The target is the transcriptional regulator BetI from Methanomassiliicoccales.

Target sequence: MPRTIKASPDRANEIIEAARDLFNEKGFENTSVDDIVRKVGVAKGLFYYYFDSKEEIIGILYERLFEEISASITAVMEKKGLTALERFGEVFETNRDITCRSSMLVAYFKKERNQSFHLTMERRAQGLLIDAMEGIIIQGVNEGTFHVDHPRETAIALNALYRGLKHDLPPEPTSEGLMRMFDALRNLSERLLGMDAGSLDIFDKLLPPSIGGTGRPRTARRSSNVRK

Starting minibinder: MSEEEKKALIERILNFFEVMQPLFIDDENDPIYKAFLEAFKDRLRELIPELSEEEIEELREELIRRIRERQRRRRRRRRR

In silico complex, binder last:
Amino acid sequence: MPRTIKASPDRANEIIEAARDLFNEKGFENTSVDDIVRKVGVAKGLFYYYFDSKEEIIGILYERLFEEISASITAVMEKKGLTALERFGEVFETNRDITCRSSMLVAYFKKERNQSFHLTMERRAQGLLIDAMEGIIIQGVNEGTFHVDHPRETAIALNALYRGLKHDLPPEPTSEGLMRMFDALRNLSERLLGMDAGSLDIFDKLLPPSIGGTGRPRTARRSSNVRK
Amino acid sequence: MSEEEKKALIERILNFFEVMQPLFIDDENDPIYKAFLEAFKDRLRELIPELSEEEIEELREELIRRIRERQRRRRRRRRR
């Protein structure tokens, strides 16, 4: 018998939200069913009327996050009147939101010793981004903005580029190293999309105007480059 | 440069760093966050050398305020 169909959605949701708060506050393993029901103000029997375990609730929370991510991406893909470049910028904003939500789950599941589950869920979320990027690339090819022979493989490569640049940052990079990485992301993305250097418009909003003004690193980063 | 050009360039630099922050930095405790803020300050020094260190520090705090405001709006929507 599906308990969500037979039970008040408000009551089940109160329990789910209390559990979410406690899981975020003190961790999944440190949160008991007693903690959850005490926070809501209900009997333990009512918890078990709705849910078999707290493990069921963590699964529900993940599916809710995935549904929200999926709906956000779908909304971007369904917006009318956007060029491929404009839609790409919107997906960047959606990716920031996904990254924020996913980082909370990543930290949580690493502590809970379920890395296989974490990796499966990470793959699902990245699959949504790759599907969206493929659609945008096809649109850009049709518009004449992108020159790409293999849209899906290019979307996979763009996703891998972003992840690789993020993952291989040293723990305490220099400010110069970070700016080099940002410029590399722009340059490599343009190459993957078959665009001229400097023509990826979303990065014009993202990269500072430093043409000819970006000097080589010096030991004293406070120095002015006014003479250059 | 004129005050209008300087203000526009400051705004563009603020917007760039605000947009780039979530791509590479999970939260304020991330070790990369310190280098990120130093990169912002270095960029201001390079592109707008007439800024004082006091003004640069005020802009760093403005960047932090923008990042926190954006995170707060996302948390509110997620909880609903």
């Amino acid at each position: 018998m599906p308990r969500t169909i037979k039970a008040s959605p408000d009551r089940a949701n109160e329990i789910i939200e209390a559990a979410r708060d406690l899981f975020n506050e003190k961790g999944f393993e440190n949160t008991s069913v007693d903690d959850i029901v005490r926070k809501v103000g209900v009997a333990k029997g009512l918890f078990y009327y709705y849910f078999d375990s707290k493990e069921e609730i963590i699964g529900i929370l993940y599916e809710r996050l995935f549904e929200e991510i999926s709906a956000s991406i779908t909304a971007v893909m369904e917006k009318k009147g956007l060029t491929a470049l404009e839609r790409f910028g919107e997906v960047f904003e959606t990716n920031r939101d996904i990254t924020c939500r996913s980082s909370m789950l990543v930290a949580y599941f690493k502590k809970e010793r379920n890395q296989s589950f974490h990796l499966t869920m990470e793959r699902r979320a990245q699959g949504l981004l790759i599907d969206a990027m493929e659609g945008i690339i096809i649109q850009g090819v049709n518009e004449g903005t992108f020159h790409v022979d293999h849209p899906r493989e290019t979307a996979i490569a763009l996703n891998a580029l972003y992840r690789g640049l993020k993952h291989d940052l040293p723990p305490e990079p220099t400010s110069e190293g970070l700016m080099r990485m940002f410029d590399a992301l722009r340059n490599l993305s343009e190459r993957l999309l078959g665009m001229d250097a400097g023509s990826l418009d979303i990065f014009d909003k993202l990269l500072p105007p430093s043409i000819g003004g970006t000097g080589r690193p010096r030991t004293a980063r406070r120095s002015s480059n006014v003479r250059k | 440069m004129s005050e209008e050009e300087k203000k526009a360039l400051i705004e563009r630099i603020l917007n760039f760093f605000e947009v780039m922050q979530p791509l590479f930095i999970d939260d304020e405790n991330d070790p990369i966050y310190k280098a990120f803020l130093e990169a912002f300050k270095d960029r201001l020094r390079e592109l707008i050398p007439e800024l004082s260190e006091e003004e640069i520090e005020e802009l760093r705090e403005e960047l932090i305020r923008r990042i926190r405001e954006r995170q707060r709006r996302r948390r509110r929507r997620r909880r609903r």

Nothing here comes from experiment: the structures and the effects on binding are all computational predictions.

Our first candidate, the R45P variant, is one to drop; it is predicted to bind the target worse. Arg45, in the binder's second helix, has no lasting contact to lose, yet with proline there the complex can't be modelled reliably. Proline lacks the backbone NH a helix needs, so the damage may be to the binder's own fold.

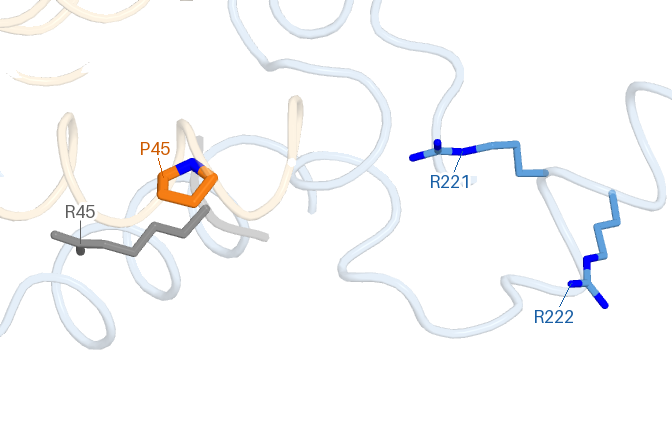
R45P near target Arg221 and Arg222, with the old side chain gray, the new one orange and target residues blue. Throughout, dashed lines are the polar contacts of just the one model drawn; only those that persist from model to model count as bonds in the text.

Next we take F16R, M20Q and L47I together, and the predicted classification is affinity-reducing. In the binder's first helix, Phe16 rests against target Met179, Phe182, Leu206 and Leu207, and Met20 also meets Phe182; Leu47 makes no stable contact. The variant finds no convincing placement. Polar side chains probably suit this greasy patch badly, though we can't separate the swaps.

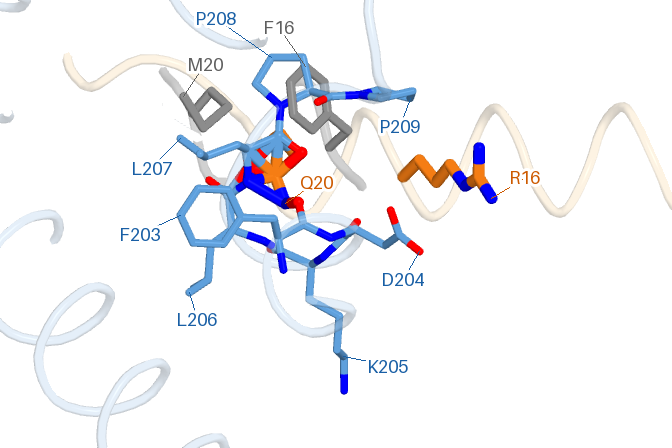
F16R and M20Q beside the target stretch from Phe203 to Pro209.

Introduced into the binder, D26E, A39R and R70K give a predicted affinity that is severely compromised. The binder's loop residue Asp26 had a salt bridge to target Lys166, its Ala39 sat against target Ser175, and its Arg70 was free. Now the docking is uncertain. Two swaps preserve charge, so my suspicion falls on the long arginine in alanine's small space.

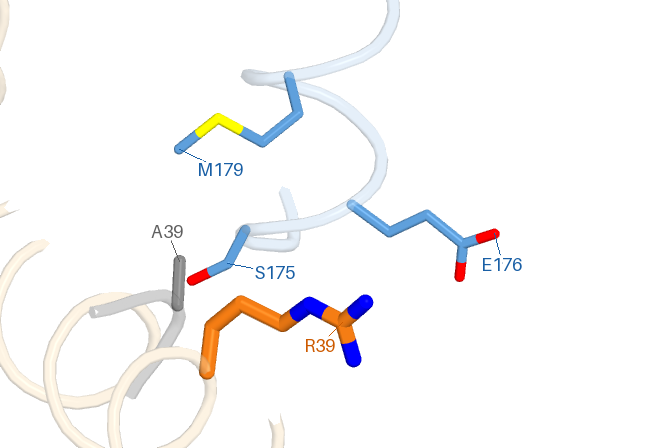
A39R with target Ser175, Glu176 and Met179.

Per the model, A35L, A39L and R78P together probably lower affinity a great deal. The two alanines of the binder's second helix lie against target Pro173 and Ser175, while binder Arg78 is near the like charge of target Arg101. Again no dependable complex emerges. The leucines may crowd a close fit, or the proline may disturb the third helix.

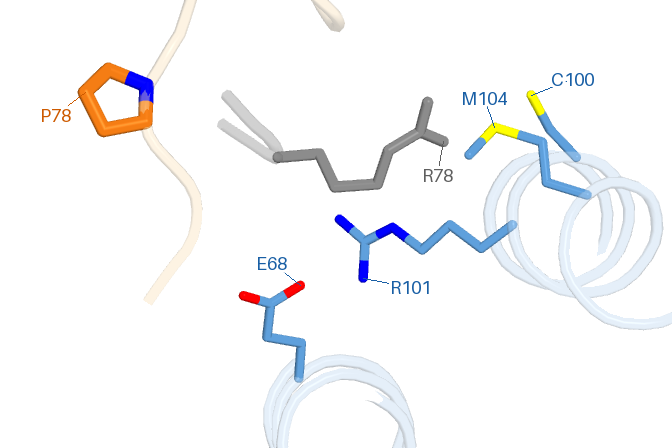
R78P laid onto the earlier design's pose, near target Cys100, Arg101 and Met104.

The R43D variant is another drop, with weaker predicted binding. Binder Arg43, in the second helix, leans on target Pro208, and the aspartate version has no well-defined binding position. I infer that reach, positive charge or both matter here.

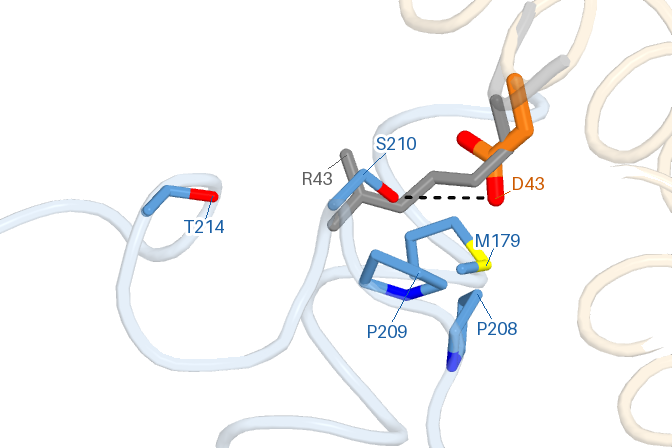
R43D with target Met179, Pro208 and Pro209.

For I32R, the predicted classification is affinity-neutral. Ile32, in the binder's second helix, lies against target Leu169 and Pro173. Arginine keeps both and adds Pro171, presumably using its hydrocarbon stem. But the binder shifts, making new contacts around target Glu172 and Leu178 while its Phe24 and Phe36 leave target Phe182. These changes may cancel, and we keep the starting design.

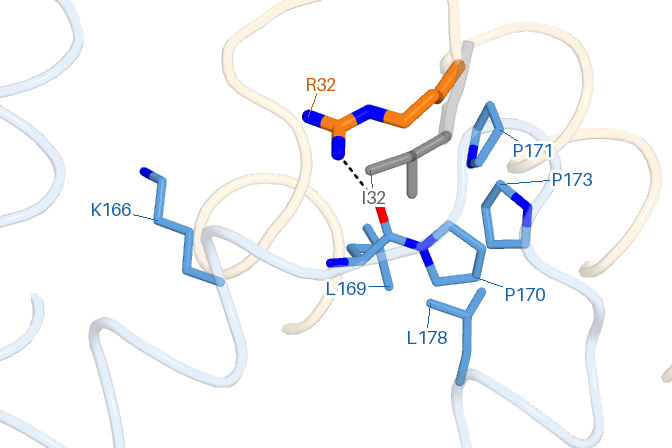
I32R among target Leu169, Pro171 and Pro173.

With P31F, E46Y and P49R, the computed affinity is compromised. Binder Pro31 only grazes target Pro171, Glu46 rests on target Asn225, and Pro49 has no regular partner. The variant's placement is unresolved, so contacts tell us little. Both prolines sit in loops, and removing them might loosen the binder.

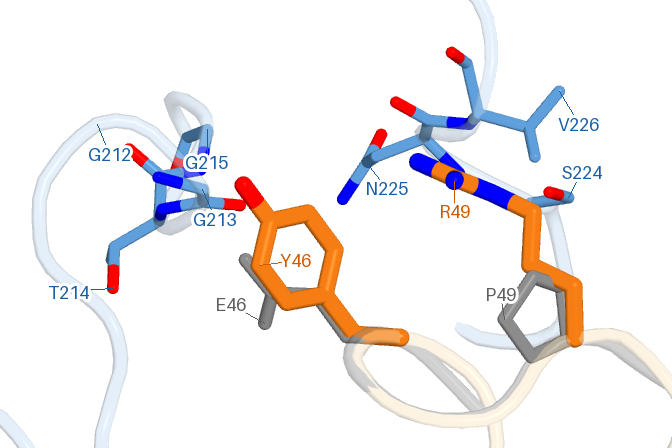
E46Y and P49R laid onto the earlier design's pose, near target Thr214, Ser224 and Asn225.

According to the model, E18M probably boosts affinity substantially. Yet neither glutamate nor methionine at this first-helix position holds on to the target, so direct contacts don't explain it. The binder resettles: its Asn15 reaches target Leu207, Phe17 reaches Phe182, and Met20 reaches Leu185, while its Phe16 leaves target Met179 and its Asp26 loses target Lys166. Perhaps shedding a charge helps the helix sit against this hydrophobic surface. E18M becomes the running best.

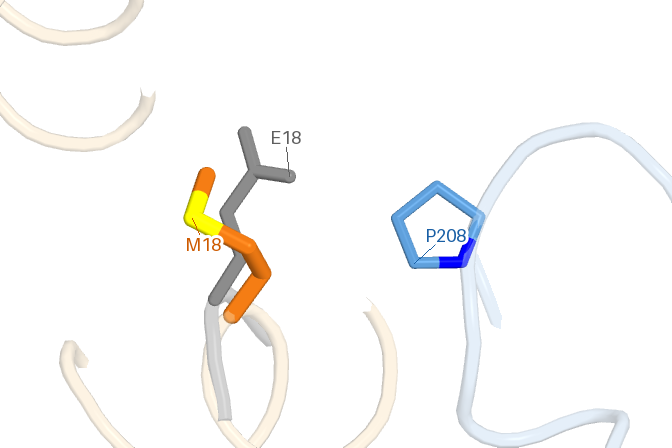
E18M near target Pro208, with the old binder laid onto the new pose.

The R70Y variant is a drop; it is expected to bind worse than the running best. In the current pose, Arg70 of the binder's third helix lies along target Glu93 and forms a salt bridge with it. Tyrosine merely brushes Glu93 and Arg96. The binder's Asp26 regains target Lys166, but that apparently can't repay the lost charge pair.

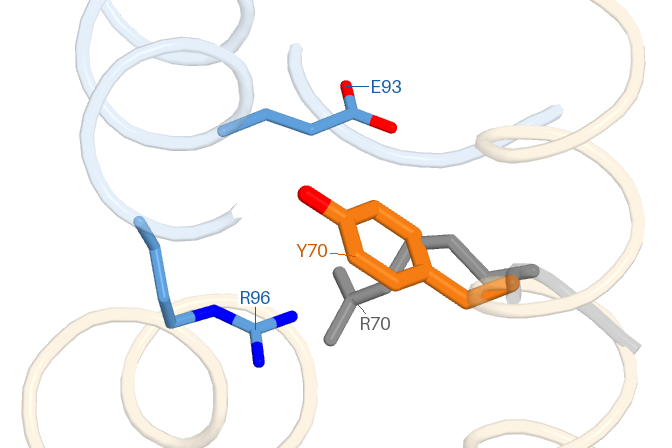
R70Y with target Glu93 and Arg96, the old binder laid onto the new pose.

Now Q21Y, D27Q and R78F, whose predicted classification is affinity-enhancing. Binder positions 21 and 27 had no lasting contacts; Tyr21 now lies against target Arg96, and Gln27 skims it. Binder Arg78 had paired with target Asp97 while pressing against the like-charged Arg101, and phenylalanine only grazes both. A salt bridge from binder Asp26 to Arg96 also goes. The new ring contact and relief from repulsion are both plausible causes, and all three swaps enter the running best.

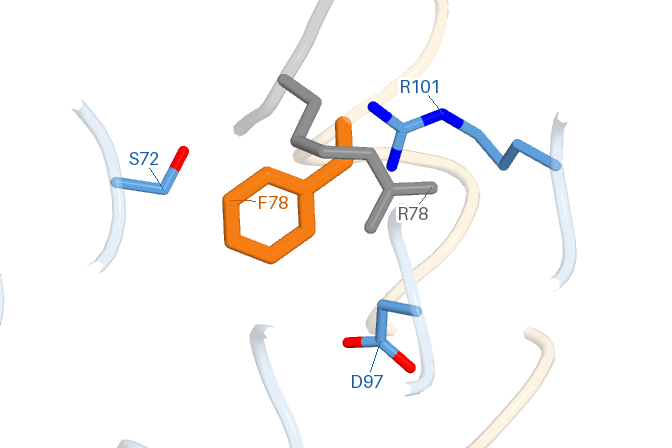
R78F with target Ser72, Asp97 and Arg101.

Put into that design, P31A, A35G and R70Q leave predicted affinity badly compromised. Binder Ala31 does settle on target Glu172, which proline hardly reached. But Gly35 gives up alanine's close fit on target Pro173, and Gln70 loses the salt bridge to target Glu93. Glycine also tends to destabilize helices, so there are several possible culprits.

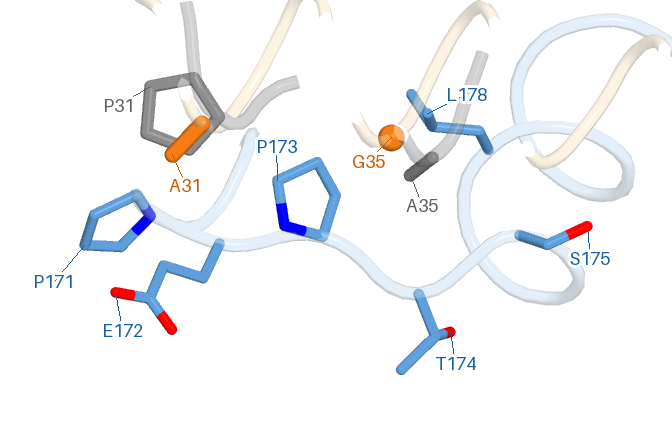
A35G and P31A beside the target's Pro171 to Ser175 stretch and Leu178.

Per the model, P31R, F36W and E38R probably lower affinity sharply. Binder position 31 stays marginal, and Arg38 gains a hydrogen bond to the backbone of target Pro173. But where binder Phe36 sat against target Phe182, tryptophan makes only glancing contact, and the first helix loses contacts with target Phe182, Leu185 and Arg186. The larger ring may not fit.

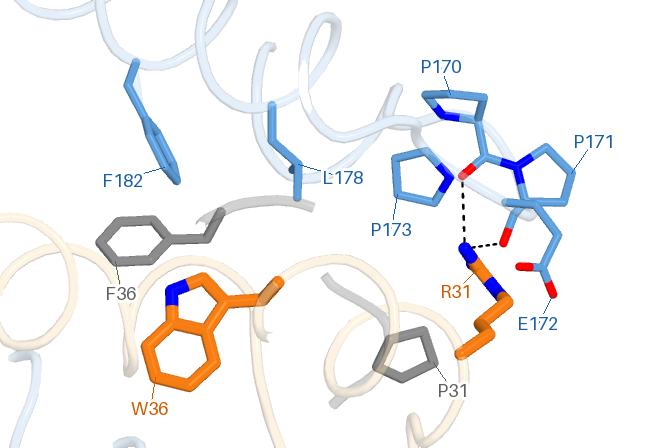
P31R and F36W with target Pro171, Glu172, Leu178 and Phe182.

The Y21A, L23I, R80E variant is a clear drop, predicted to bind far worse. Alanine can scarcely reach target Arg96, where binder Tyr21 lay. Binder Leu23 touched target Phe92 and Tyr162, with backbone hydrogen bonds to Tyr162 and Lys166; isoleucine keeps only Phe92. Position 80 stays out of contact, so the first-helix swaps are the likelier causes, perhaps through lost bulk and branching close to the backbone.

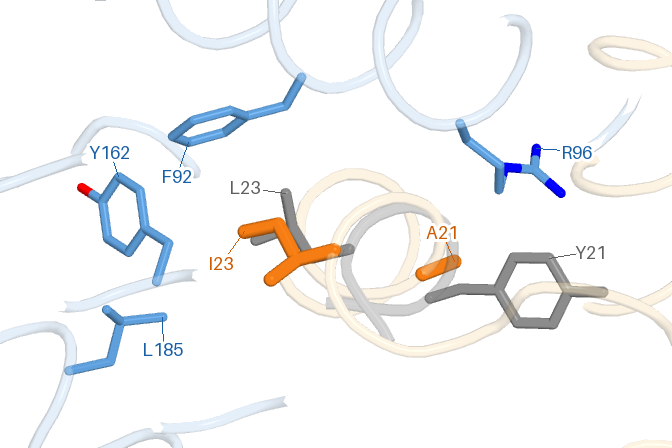
L23I and Y21A with target Phe92, Arg96 and Tyr162.

For F16Y, the predicted classification is affinity-reducing. Binder Phe16 nestles among target Phe182, Arg186 and Phe203. Tyrosine adds a hydrogen bond to target Asp183, but of those earlier partners keeps only Phe182, and binder Met20 and Phe24 slip off target Leu185 and Tyr162. In this setting, the hydrogen bond seems to cost too much packing.

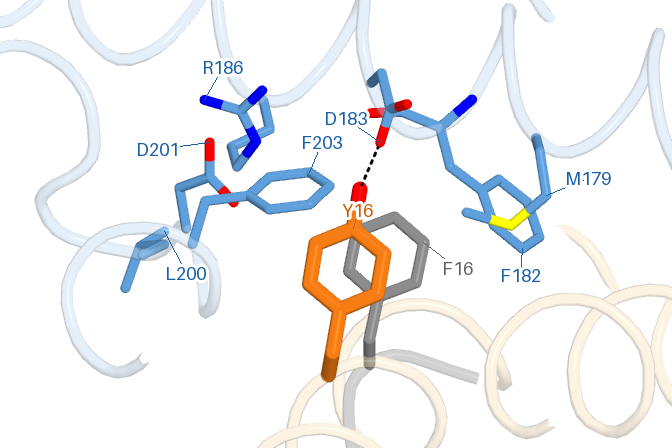
F16Y with target Phe182, Asp183, Arg186 and Phe203.

Introducing E38K gives a modelled affinity that is reduced. Glu38, in the binder's second helix, hardly meets target Ser175, whereas lysine rests on it and forms a hydrogen bond. Meanwhile, binder Phe16, Phe17 and Phe24 lose target Arg186, Phe182 and Tyr162, respectively. A local gain appears to be outweighed by a poorer seat for the first helix.

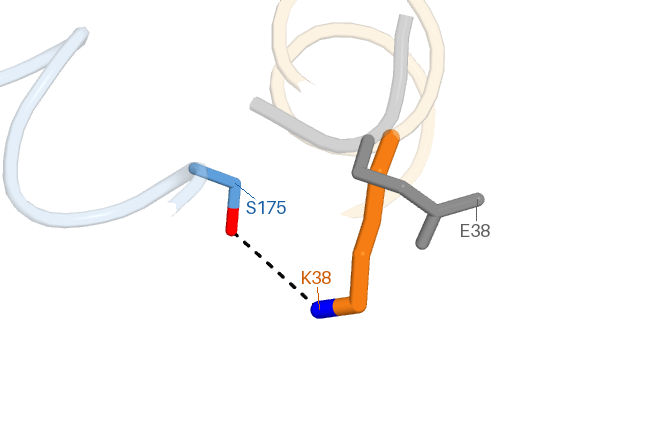
E38K beside target Ser175.

The model suggests that M20V, F36I and Q71E probably lower affinity. Binder Met20 spans target Phe182, Leu185 and Phe203; the shorter valine reaches only Phe182. Isoleucine at 36 loosens the contact with that same ring. Binder Glu71 gains a salt bridge to target Arg96, but binder Arg70 and Arg74 now sit near that positive charge too. Lost packing and repulsion could both contribute.

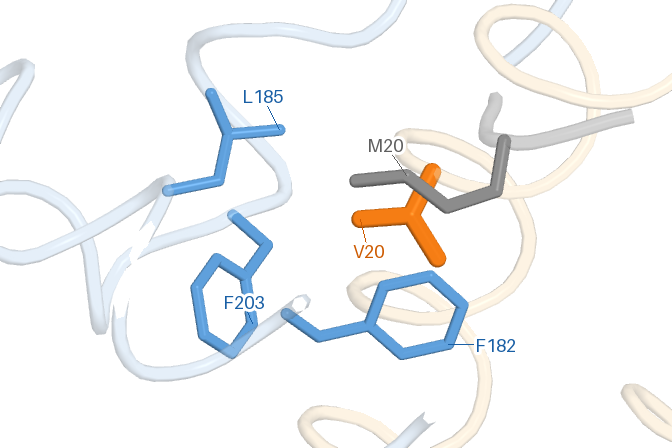
M20V with target Phe182, Leu185 and Phe203.

The E11T, A39Q, R43H variant gets dropped, with much weaker predicted binding and no trustworthy docking. Binder Glu11 had no fixed partner, but Ala39 fitted against target Ser175 and Met179, and Arg43 paired with target Asp183. Histidine is a poor substitute for arginine's charge. And every enlargement of Ala39 we've seen has fared very badly, though always alongside other swaps.

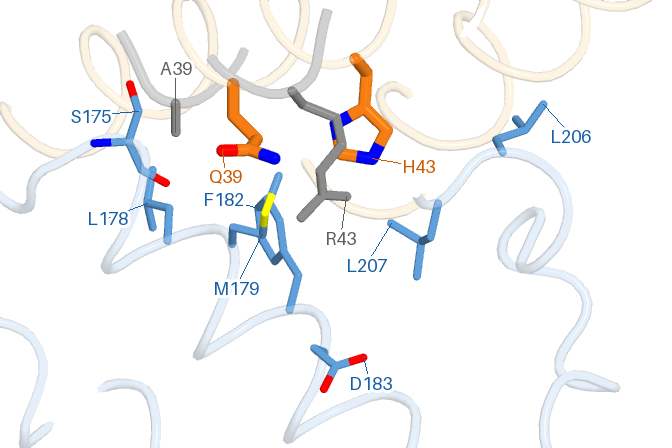
A39Q and R43H with target Ser175, Met179 and Asp183.

For F16Y, P22I and D26I together, the predicted classification is affinity-enhancing. This time binder Tyr16 keeps phenylalanine's partners, target Phe182, Arg186 and Phe203, adds Leu200, and hydrogen-bonds to Asp183 and the nearby backbone. Binder Pro22 contacted target Arg96; isoleucine spreads over Phe92, Glu93, Arg96 and Leu207. At binder position 26, a salt bridge to target Lys166 gives way to a backbone hydrogen bond with Arg96. Since F16Y alone did worse, one or both isoleucines must matter, perhaps by reseating the helix so that tyrosine fits. We carry all three forward.

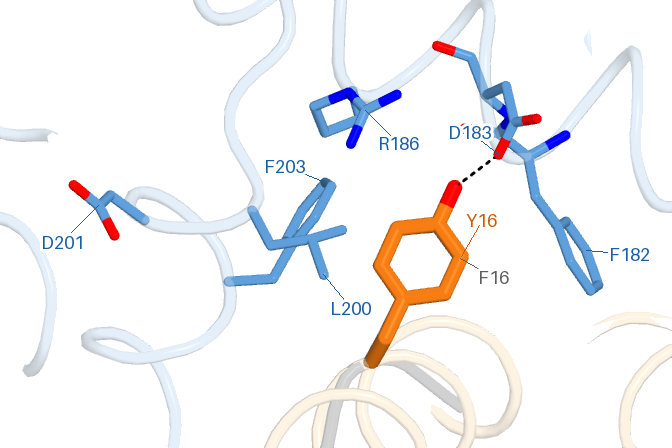
F16Y with target Phe182, Asp183, Arg186, Leu200 and Phe203.

That candidate is the overall best, combining F16Y, E18M, Q21Y, P22I, D26I, D27Q and R78F. Its interface is modelled with confidence, and it is predicted to bind far better than the start.

Final sequence: MSEEEKKALIERILNYFMVMYILFIIQENDPIYKAFLEAFKDRLRELIPELSEEEIEELREELIRRIRERQRRRRRRFRR

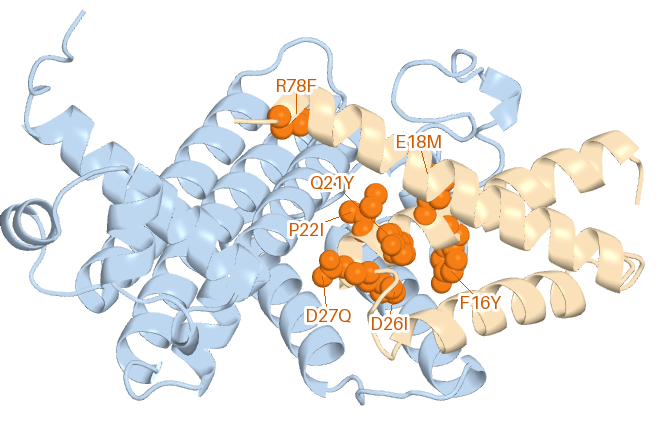
The whole final complex, with the target pale blue, the binder pale orange and the side chains that differ from the start as orange spheres.

So what does this target want? The predictions favor large hydrophobic side chains around its Phe182, Leu185 and Phe203: an aromatic at binder position 16, methionine at 20, and phenylalanines at 17, 24 and 36. Tyrosine at 16 is favored only in the company of the isoleucines at 22 and 26. Around target Phe92 and Arg96, they favor Tyr21, Ile22 and Leu23, although these were tested only in groups. Methionine beats glutamate at binder position 18, despite making no lasting contact.

Along the binder's second helix, the predictions point to alanines at 35 and 39, facing target Pro173 and Ser175, while position 32 tolerates isoleucine or arginine. Positive charges belong opposite the target's acids: binder Arg43 at Asp183, Arg70 at Glu93 and, judging from the final structure alone, Arg12 at Asp201 and Asp204 and Arg74 at Glu90, Glu93 and Asp97.

They argue against new prolines in the second or third helix, bulk at 39, and shrinking or charging the hydrophobic anchors. And be wary of a new hydrogen bond or salt bridge that comes at the expense of the first helix's packing.